# An antibody Fv against a Bacillaceae acyl-CoA thioester hydrolase

A loop valine, flanked by a phenylalanine and an arginine, stood out on this acyl-CoA thioester hydrolase from Bacillaceae. The light chain of the starting antibody Fv gathered around it, while the heavy chain lay against neighboring strands and a second loop. All structures and outcomes described here were computed, and experiments might show something different.

Target sequence: MDVKVRVAETDMLGHVNNSSYFIYMEETRLDFLQKLGMEVHSDDYMIVLASAKCDFVRQGYYGQTLEINTIVKRIGRTSFTLVNEISDKESGDLIANGEVIIVYFDIAKQKPAELPESFKAPLQEHLDPA

Starting Fv: VH: QVQLQQPGTELVNPGASLKMSCKTSGYTFTGYNMHWVKQTPGQGLEWIGAIIPYNGKTSYSQKFKGKATLTTDTSSSTAYMQLSSLTSEDSAVYYCARVFLASFYYWGQGTSVTVSS VL: QIVLTQSPSSLAVSVGEKVTLSCKSSQSLLAFNGKNYFLAWYQQKSGRSPKLLLHWHSIRASGVPDRFTGSGSGTDFTLTISSVKAEDLAVYYCQQEEERPLTFGGGTKLEIK

Predicted structure:
Amino acid sequence: MDVKVRVAETDMLGHVNNSSYFIYMEETRLDFLQKLGMEVHSDDYMIVLASAKCDFVRQGYYGQTLEINTIVKRIGRTSFTLVNEISDKESGDLIANGEVIIVYFDIAKQKPAELPESFKAPLQEHLDPA
Amino acid sequence: QVQLQQPGTELVNPGASLKMSCKTSGYTFTGYNMHWVKQTPGQGLEWIGAIIPYNGKTSYSQKFKGKATLTTDTSSSTAYMQLSSLTSEDSAVYYCARVFLASFYYWGQGTSVTVSS
Amino acid sequence: QIVLTQSPSSLAVSVGEKVTLSCKSSQSLLAFNGKNYFLAWYQQKSGRSPKLLLHWHSIRASGVPDRFTGSGSGTDFTLTISSVKAEDLAVYYCQQEEERPLTFGGGTKLEIK
């Protein structure tokens, strides 16, 4: 998924604010799940972000196009972990590395529930090969 | 499953050119950069260069400018390297490798090039 | 360009021994965040392509046994094999991604007695 950096997402020197990367990760995550045919929300369940971290290894700049690649790092019983590789599309340089933990949440019971096979199977196709 | 497939061996005459392939599968070809690495017994591993498949932009080690030319064919998900004006010093194993998180996570099996003397 | 110097060039050890391999960089590999290092370690068995062991100096690639650990900082990095197995017979290379051209160390050949 590509993201064009906007002025509002940068500081006075034109560098991307660290918090902006979490917005890019969220947009990419929703796009990734949608392309797998997975709904983020229904009457019975929702997908909840439980943890997010991002390591900023190079600076991002106003006017860059960032390319964000997503892989599945882990599939657990009630959760799965995604990795986001955030690169400058023009140079190929790594800009940031994101990691998020997503929980399958039962709305009625107000707690995590076991990932259904309809979620596991598409995620397994993108699992990081050893 | 990510795979990078290279021809196993190439025998070539001095002075000729050679275009070798790296056919990819199991991932979105245009989403990741492709790198090429030379290996010789005496000099180990040497980075040749990289290509960005979606725009064709290349970067080369200074040693390989004029020697190597990197291209892609996105319709076949294949990366190519052409070596020009071959000499015995070009006899080596050549790898294609795909980067993830700055590291060469996936490697082809290598093409062994022998330039006949 | 960044020069990586590996030592020793070769060594022989017995199964079960601890091995420490050195990689020294001509300049810092620290990312601007002050936390991550742009250094990777590869294992290459005879007749095969390199295999990623560690990235960001200390993070094991998926499926790599925990007997392989990476450490170091700044310019000085080590790969440690806590208890060598016969299958660890290989050449080990370090590689930097701080800047282009990307460069590799000269390698350390590990032999099993």
């Amino acid at each position: 998924m590509d993201v064009k950096v906007r002025v509002a997402e940068t500081d006075m020197l034109g560098h991307v604010n660290n918090s902006s990367y979490f917005i890019y990760m969220e947009e990419t995550r929703l796009d990734f799940l949608q392309k797998l045919g997975m709904e983020v929300h229904s009457d019975d369940y929702m997908i909840v972000l439980a943890s997010a971290k991002c390591d900023f290894v190079r600076q991002g700049y106003y006017g860059q196009t960032l390319e964000i690649n997503t892989i599945v790092k882990r599939i657990g019983r009630t959760s799965f972990t995604l990795v986001n590789e955030i690169s400058d599309k023009e140079s190929g340089d790594l800009i940031a590395n994101g990691e998020v933990i997503i929980v399958y949440f039962d709305i009625a019971k107000q707690k995590p529930a076991e990932l259904p096979e309809s979620f596991k199977a598409p995620l397994q196709e993108h699992l990081d090969p050893a | 499953q990510v795979q990078l497939q290279q021809p196993g061996t190439e025998l070539v005459n001095p002075g000729a050119s050679l275009k070798m392939s790296c056919k990819t599968s199991g991932y979105t070809f245009t989403g990741y950069n492709m790198h090429w690495v030379k290996q010789t017994p005496g000099q180990g591993l040497e980075w040749i260069g990289a290509i960005i498949p979606y725009n064709g932009k290349t970067s080369y080690s200074q040693k390989f400018k004029g020697k190597a030319t990197l291209t892609t064919d996105t319709s076949s998900s294949t990366a190519y390297m052409q070596l020009s004006s071959l000499t015995s010093e070009d006899s080596a194993v050549y790898y294609c490798a795909r980067v993830f998180l700055a590291s060469f996570y996936y490697w082809g099996q290598g093409t062994s090039v022998t330039v006949s003397s | 360009q960044i020069v990586l110097t590996q030592s020793p060039s070769s060594l022989a050890v017995s199964v079960g021994e601890k091995v420490t391999l050195s990689c020294k960089s001509s300049q810092s590999l620290l990312a601007f965040n002050g936390k991550n290092y742009f250094l990777a370690w590869y294992q290459q068995k005879s007749g095969r392509s390199p295999k990623l062991l560690l990235h960001w100096h200390s993070i094991r690639a998926s499926g790599v046994p925990d007997r392989f650990t990476g450490s170091g900082s700044g310019t000085d990095f080590t790969l440690t094999i806590s208890s060598v197995k016969a299958e660890d017979l290989a050449v080990y290379y370090c590689q930097q991604e701080e800047e282009r051209p990307l460069t590799f160390g000269g390698g350390t050949k590990l032999e099993i007695k």

Residues are numbered sequentially along each chain, not by an antibody convention. Each round altered the template, meaning the best design up to that point.

## Round 1: light-chain asparagine 33 to aspartate

Light-chain Asn33, in CDR-L1, rested against the target's Phe56 and hydrogen-bonded to its backbone. Following its replacement with aspartate, the Fv was predicted to bind more weakly, and the template was retained.

The variant could not be placed on the target with confidence. Aspartate lacks the amide's hydrogen-bond donor and would bring a negative charge near the target's Asp55, either of which might explain the loss.

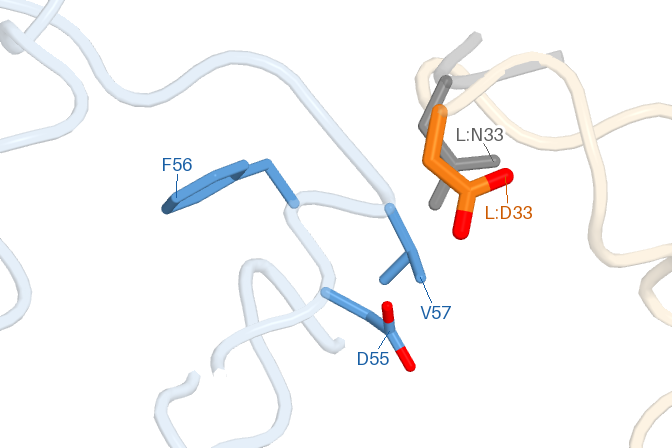
Light-chain asparagine 33 to aspartate, with the old side chain in gray, the new one in orange, and target Asp55, Phe56 and Val57 in blue. In every panel, a dashed line is a polar contact in that particular model; some don't hold up in repeat predictions, and the text doesn't count them.

## Round 2: light-chain glutamate 99 to glutamine

Light-chain Glu99, in CDR-L3, had no consistent contact with the target. The glutamine variant's affinity was estimated to be higher than the template's, and it became the new template.

Gln99 made no lasting contact either, so direct interactions did not explain the gain. Shedding a negative charge may have suited a site rich in acidic residues.

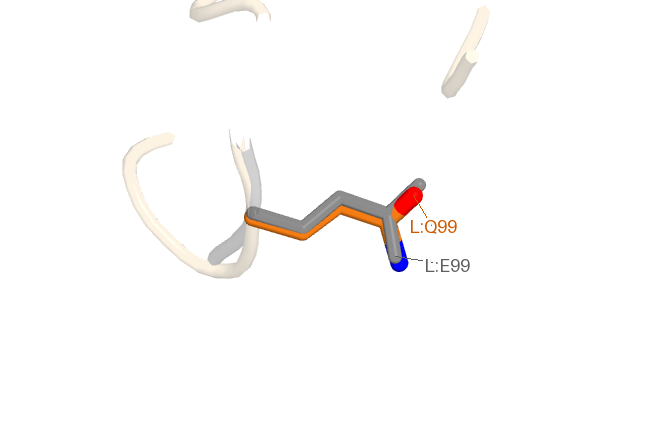
Light-chain glutamate 99 to glutamine, with no target residue near enough to draw.

## Round 3: heavy-chain tyrosine 105 to leucine

Heavy-chain Tyr105, in CDR-H3, lay against Ala130, the last residue of the target sequence. The computed outcome of replacing it with leucine was no real change in binding, and the template stood.

Leu105 only grazed the target's Asp128, and light-chain Ser62 lost a hydrogen bond to the backbone of target Pro129. These particular contacts with the target's tail apparently contributed little.

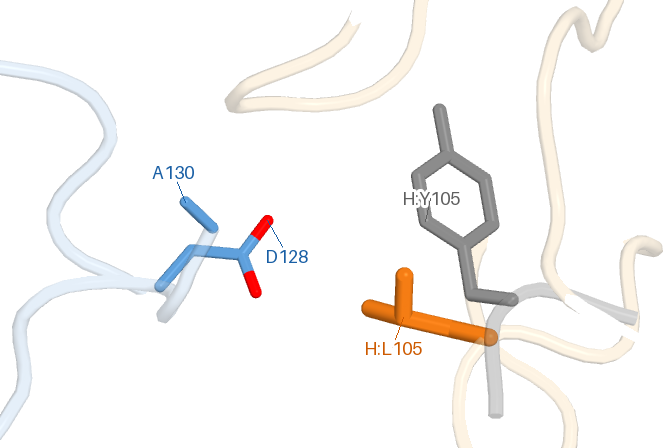
Heavy-chain tyrosine 105 to leucine, near target Asp128 and Ala130.

## Round 4: heavy-chain phenylalanine 100 to methionine, leucine 101 to asparagine and alanine 102 to phenylalanine

These replacements ran consecutively through CDR-H3. Heavy-chain Phe100 covered the target's Ile71, Val83 and Glu85; Leu101 lay against Glu85 and Asn97, its backbone hydrogen-bonded to Glu85; and Ala102 met Leu94. Following the three replacements, the Fv was predicted to bind far more weakly, and all were discarded.

No reliable binding arrangement emerged. Removing a ring, making a leucine polar and enlarging an alanine probably spoiled a close, largely nonpolar fit, though no single replacement could be blamed.

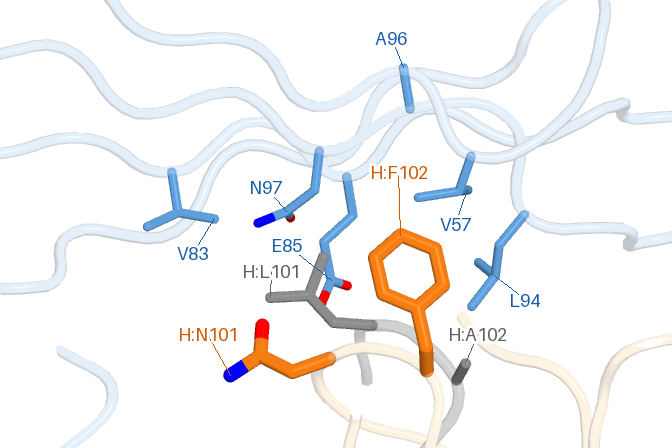
Heavy-chain leucine 101 to asparagine and alanine 102 to phenylalanine, with target residues including Val83, Glu85, Leu94 and Asn97.

## Round 5: light-chain arginine 100 to glutamine

Light-chain Arg100, in CDR-L3, just brushed the target's Ser91. The glutamine variant's affinity was estimated to be lower than the template's, so the arginine stayed.

Gln100 held no steady contact. Around the target's Pro129, heavy-chain Tyr106 gained packing while light-chain Ser62 lost its backbone hydrogen bond. The arginine's charge may have mattered more than its slight touch suggested, since the target's Ser91 sat between Glu90 and Asp93.

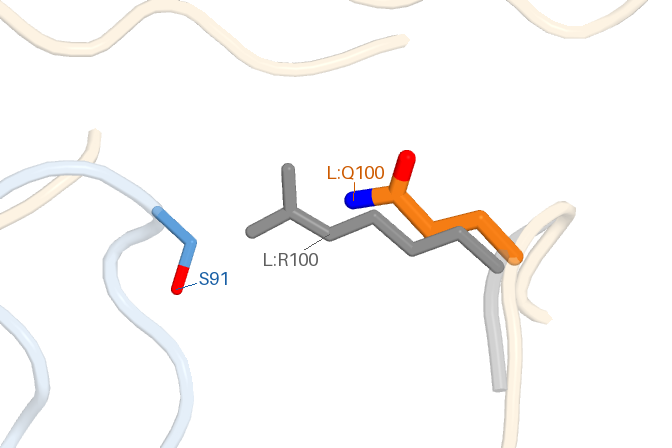
Light-chain arginine 100 to glutamine, near target Ser91.

## Round 6: heavy-chain glycine 31 to serine and tyrosine 105 to histidine, with light-chain glutamate 98 to leucine

Heavy-chain Gly31, in CDR-H1, hydrogen-bonded through its backbone to the target's Asn69, and light-chain Glu98, in CDR-L3, did likewise with the target's Arg58. Heavy-chain Tyr105 still rested on target Ala130. The modelled outcome of the three replacements was a gain in binding, and all entered the template.

Each new residue kept its predecessor's contact, leaving the gain unexplained. Serine might have stiffened its loop, or losing another carboxylate might have helped, but the effects could not be separated.

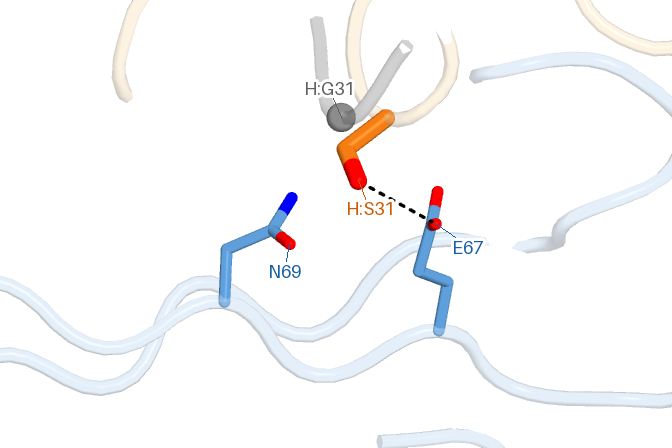
Heavy-chain glycine 31 to serine, beside target Glu67 and Asn69.

## Round 7: light-chain lysine 35 to arginine

Light-chain Lys35, in CDR-L1, formed a salt bridge with the target's Asp55. With arginine in its place, the Fv was predicted to bind about as strongly as before, and lysine was kept.

Arg35 formed no persistent contact. The bridge may have been worth little, as is common for exposed ion pairs, or a nearby positive charge may have sufficed.

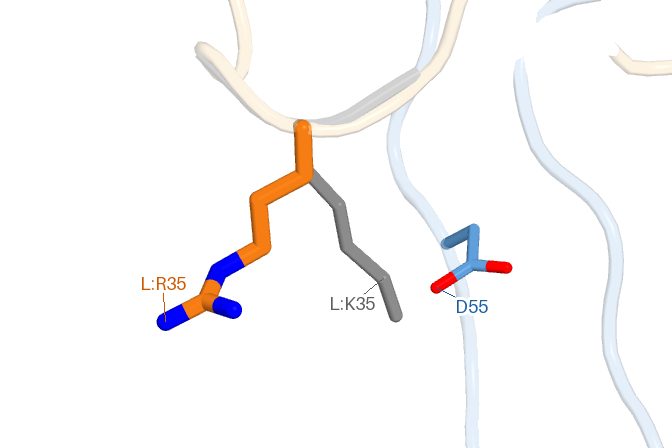
Light-chain lysine 35 to arginine, near target Asp55.

## Round 8: heavy-chain tyrosine 54 to serine

Heavy-chain Tyr54, in CDR-H2, leaned on the target's Lys89 and hydrogen-bonded to its backbone. The serine variant's estimated affinity exceeded the template's, and the replacement was carried forward.

Ser54 scarcely reached the target's Glu67 and Lys89, but its heavy-chain neighbors gained contacts: Ile52 with target Gly92, Lys57 with Glu90, and Asn55 through a hydrogen bond to the Lys89 backbone. Heavy-chain Tyr32 lost its packing on target Asn69. The smaller side chain probably let CDR-H2 as a whole settle against the target loop.

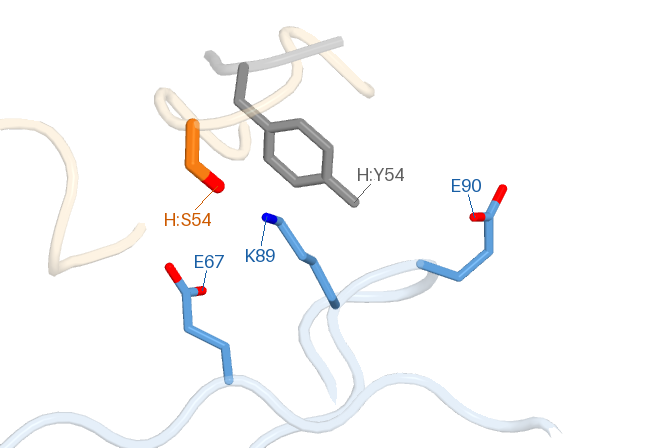
Heavy-chain tyrosine 54 to serine, with target Glu67, Lys89 and Glu90.

## Round 9: heavy-chain leucine 101 to proline and tyrosine 106 to phenylalanine, with light-chain leucine 98 to aspartate

Heavy-chain Leu101 packed against the target's Glu85 and Asn97, with a backbone hydrogen bond to Glu85, while heavy-chain Tyr106 hydrogen-bonded to target Asp128. The backbone of light-chain Leu98 bonded to target Arg58. The predicted outcome of these replacements was a large loss of binding, and the template was unchanged.

Pro101 made only glancing contact with Glu85 and Asn97. Phe106, lacking the hydroxyl, lay against target Pro129, while Asp98 kept the bond to Arg58. Heavy-chain Ala102 and His105 lost hold of target Leu94 and Ala130, respectively. Proline, which has no backbone NH to donate, was a plausible culprit, but the missing hydroxyl and added negative charge could also have contributed.

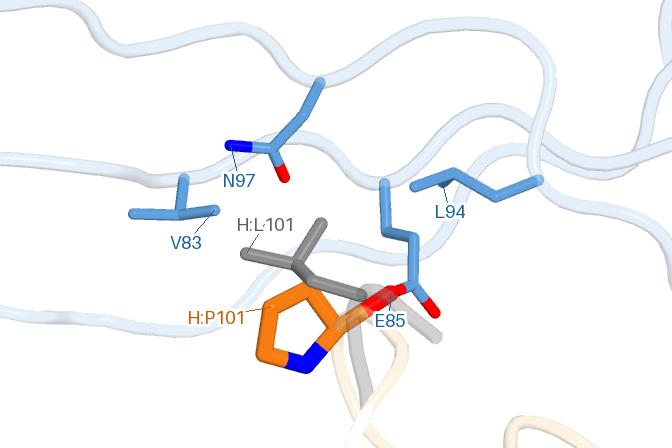
Heavy-chain leucine 101 to proline, among target Val83, Glu85, Leu94 and Asn97.

## Round 10: heavy-chain threonine 30 to arginine

Heavy-chain Thr30, in CDR-H1, lightly touched the target's Glu67. Following its replacement with arginine, computed binding was about as strong as before, and the template stood.

Arg30 was equally marginal and formed no salt bridge with Glu67. An opposite charge at the rim apparently offered little without a geometry that paired it.

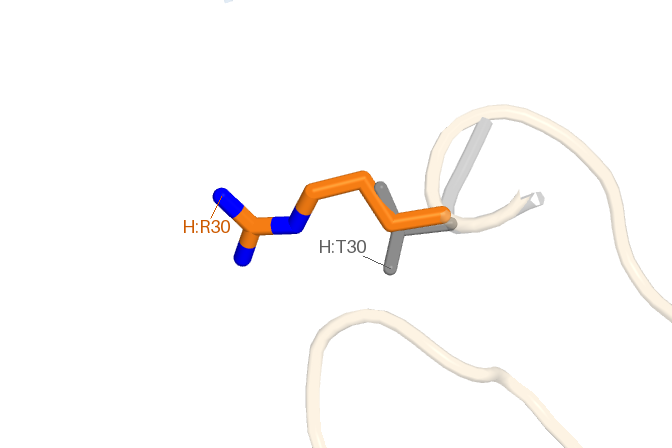
Heavy-chain threonine 30 to arginine, with no target residue within drawing range.

## Round 11: heavy-chain serine 54 to glutamine

Heavy-chain Ser54 skimmed the target's Glu67 and Lys89. The glutamine variant's affinity was estimated to fall below the template's, so serine remained.

Gln54 hydrogen-bonded to target Lys89, but heavy-chain Ile52 lost target Gly92, and heavy-chain Asn55 lost its bond to the Lys89 backbone. Like tyrosine, glutamine seemed to make its own contact at its neighbors' expense.

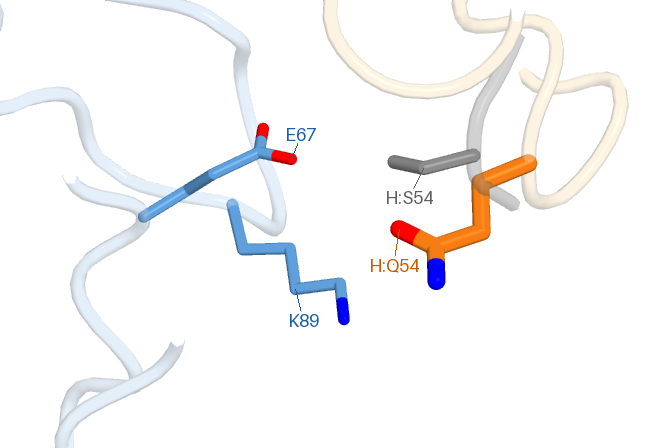
Heavy-chain serine 54 to glutamine, beside target Glu67 and Lys89.

## Round 12: light-chain phenylalanine 32 to histidine

Light-chain Phe32, in CDR-L1, spread across the target's Phe56, Val57, Arg58 and Gln59. The modelled outcome of replacing it with histidine was essentially unchanged binding, and phenylalanine was retained.

His32 packed against only Val57 and Arg58 but hydrogen-bonded to the Val57 backbone. The polar bond may have offset the narrower coverage.

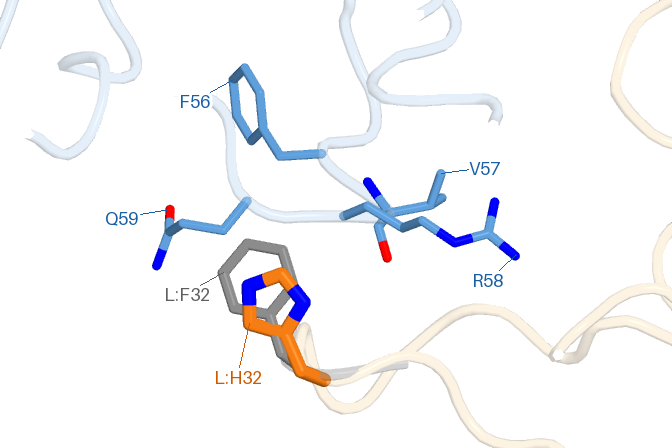
Light-chain phenylalanine 32 to histidine, against target Phe56, Val57, Arg58 and Gln59.

## Round 13: heavy-chain asparagine 55 to tyrosine

Heavy-chain Asn55, in CDR-H2, hydrogen-bonded to the backbone of the target's Lys89. With tyrosine there, the Fv was predicted to bind more weakly, and the replacement was dropped.

Tyr55 lay against Lys89 without that bond, and heavy-chain Ile52 lost contact with target Gly92. As at position 54, bulk probably hindered the loop's approach.

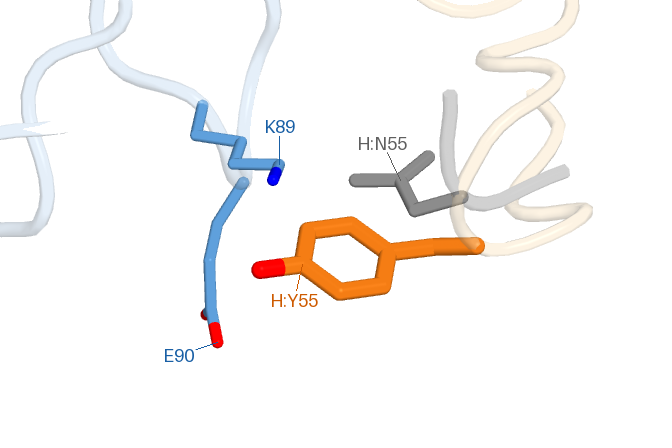
Heavy-chain asparagine 55 to tyrosine, near target Lys89 and Glu90.

## Round 14: light-chain asparagine 36 to glutamine

Light-chain Asn36, in CDR-L1, rested on the target's Val57. The glutamine variant's affinity was estimated to be close to the template's, and it was not adopted.

The longer Gln36 met target Asp55 instead. Light-chain Phe32 exchanged its packing on target Phe56 for a backbone-to-backbone hydrogen bond with Val57, and heavy-chain Ser54 gained a hydrogen bond to target Glu67. These shifts appeared to balance out.

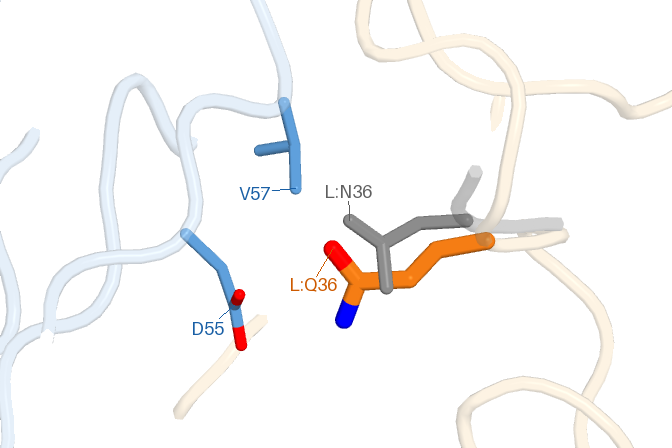
Light-chain asparagine 36 to glutamine, with target Asp55 and Val57.

## The resulting design

The best design was the template from round 8. It carried heavy-chain Ser31, Ser54 and His105 with light-chain Leu98 and Gln99. Its predicted binding was far stronger than the starting Fv's, although the modelled interface was only moderately certain.

Final Fv: VH: QVQLQQPGTELVNPGASLKMSCKTSGYTFTSYNMHWVKQTPGQGLEWIGAIIPSNGKTSYSQKFKGKATLTTDTSSSTAYMQLSSLTSEDSAVYYCARVFLASFHYWGQGTSVTVSS VL: QIVLTQSPSSLAVSVGEKVTLSCKSSQSLLAFNGKNYFLAWYQQKSGRSPKLLLHWHSIRASGVPDRFTGSGSGTDFTLTISSVKAEDLAVYYCQQELQRPLTFGGGTKLEIK

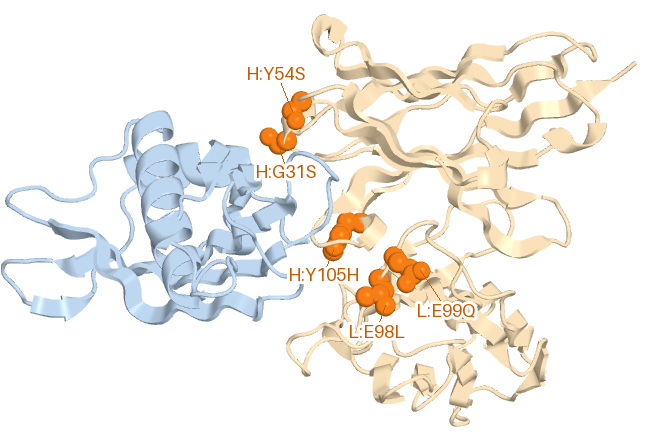
The final complex, with the target in pale blue, the Fv in pale orange, and side chains that differ from the start as orange spheres.

## What the target wanted from a binder

Over the target's Ile71, Val83, Glu85, Leu94 and Asn97, the predictions favored keeping the nonpolar heavy-chain run of Phe100, Leu101 and Ala102, with its backbone bond to Glu85. Both variants that disturbed it fared far worse, though each carried several replacements.

Along the target loop from Lys89 to Gly92, they favored a small residue at heavy-chain 54 and a hydrogen-bonding asparagine at 55. Larger side chains at either position were best avoided, even when they made contacts of their own.

Around the target's Phe56 to Arg58, they favored a neutral amide over a carboxylate at light-chain 33 and accepted either phenylalanine or histidine at 32. In CDR-L3 they preferred glutamine to glutamate at 99 and arginine to glutamine at 100; in the final model that arginine paired with target Asp93 and bonded to the Ser91 backbone. Added negative charge on these light-chain loops looked unfavorable, while the single replacements tried at heavy-chain 30 and 105 and light-chain 35 and 36 made little predicted difference.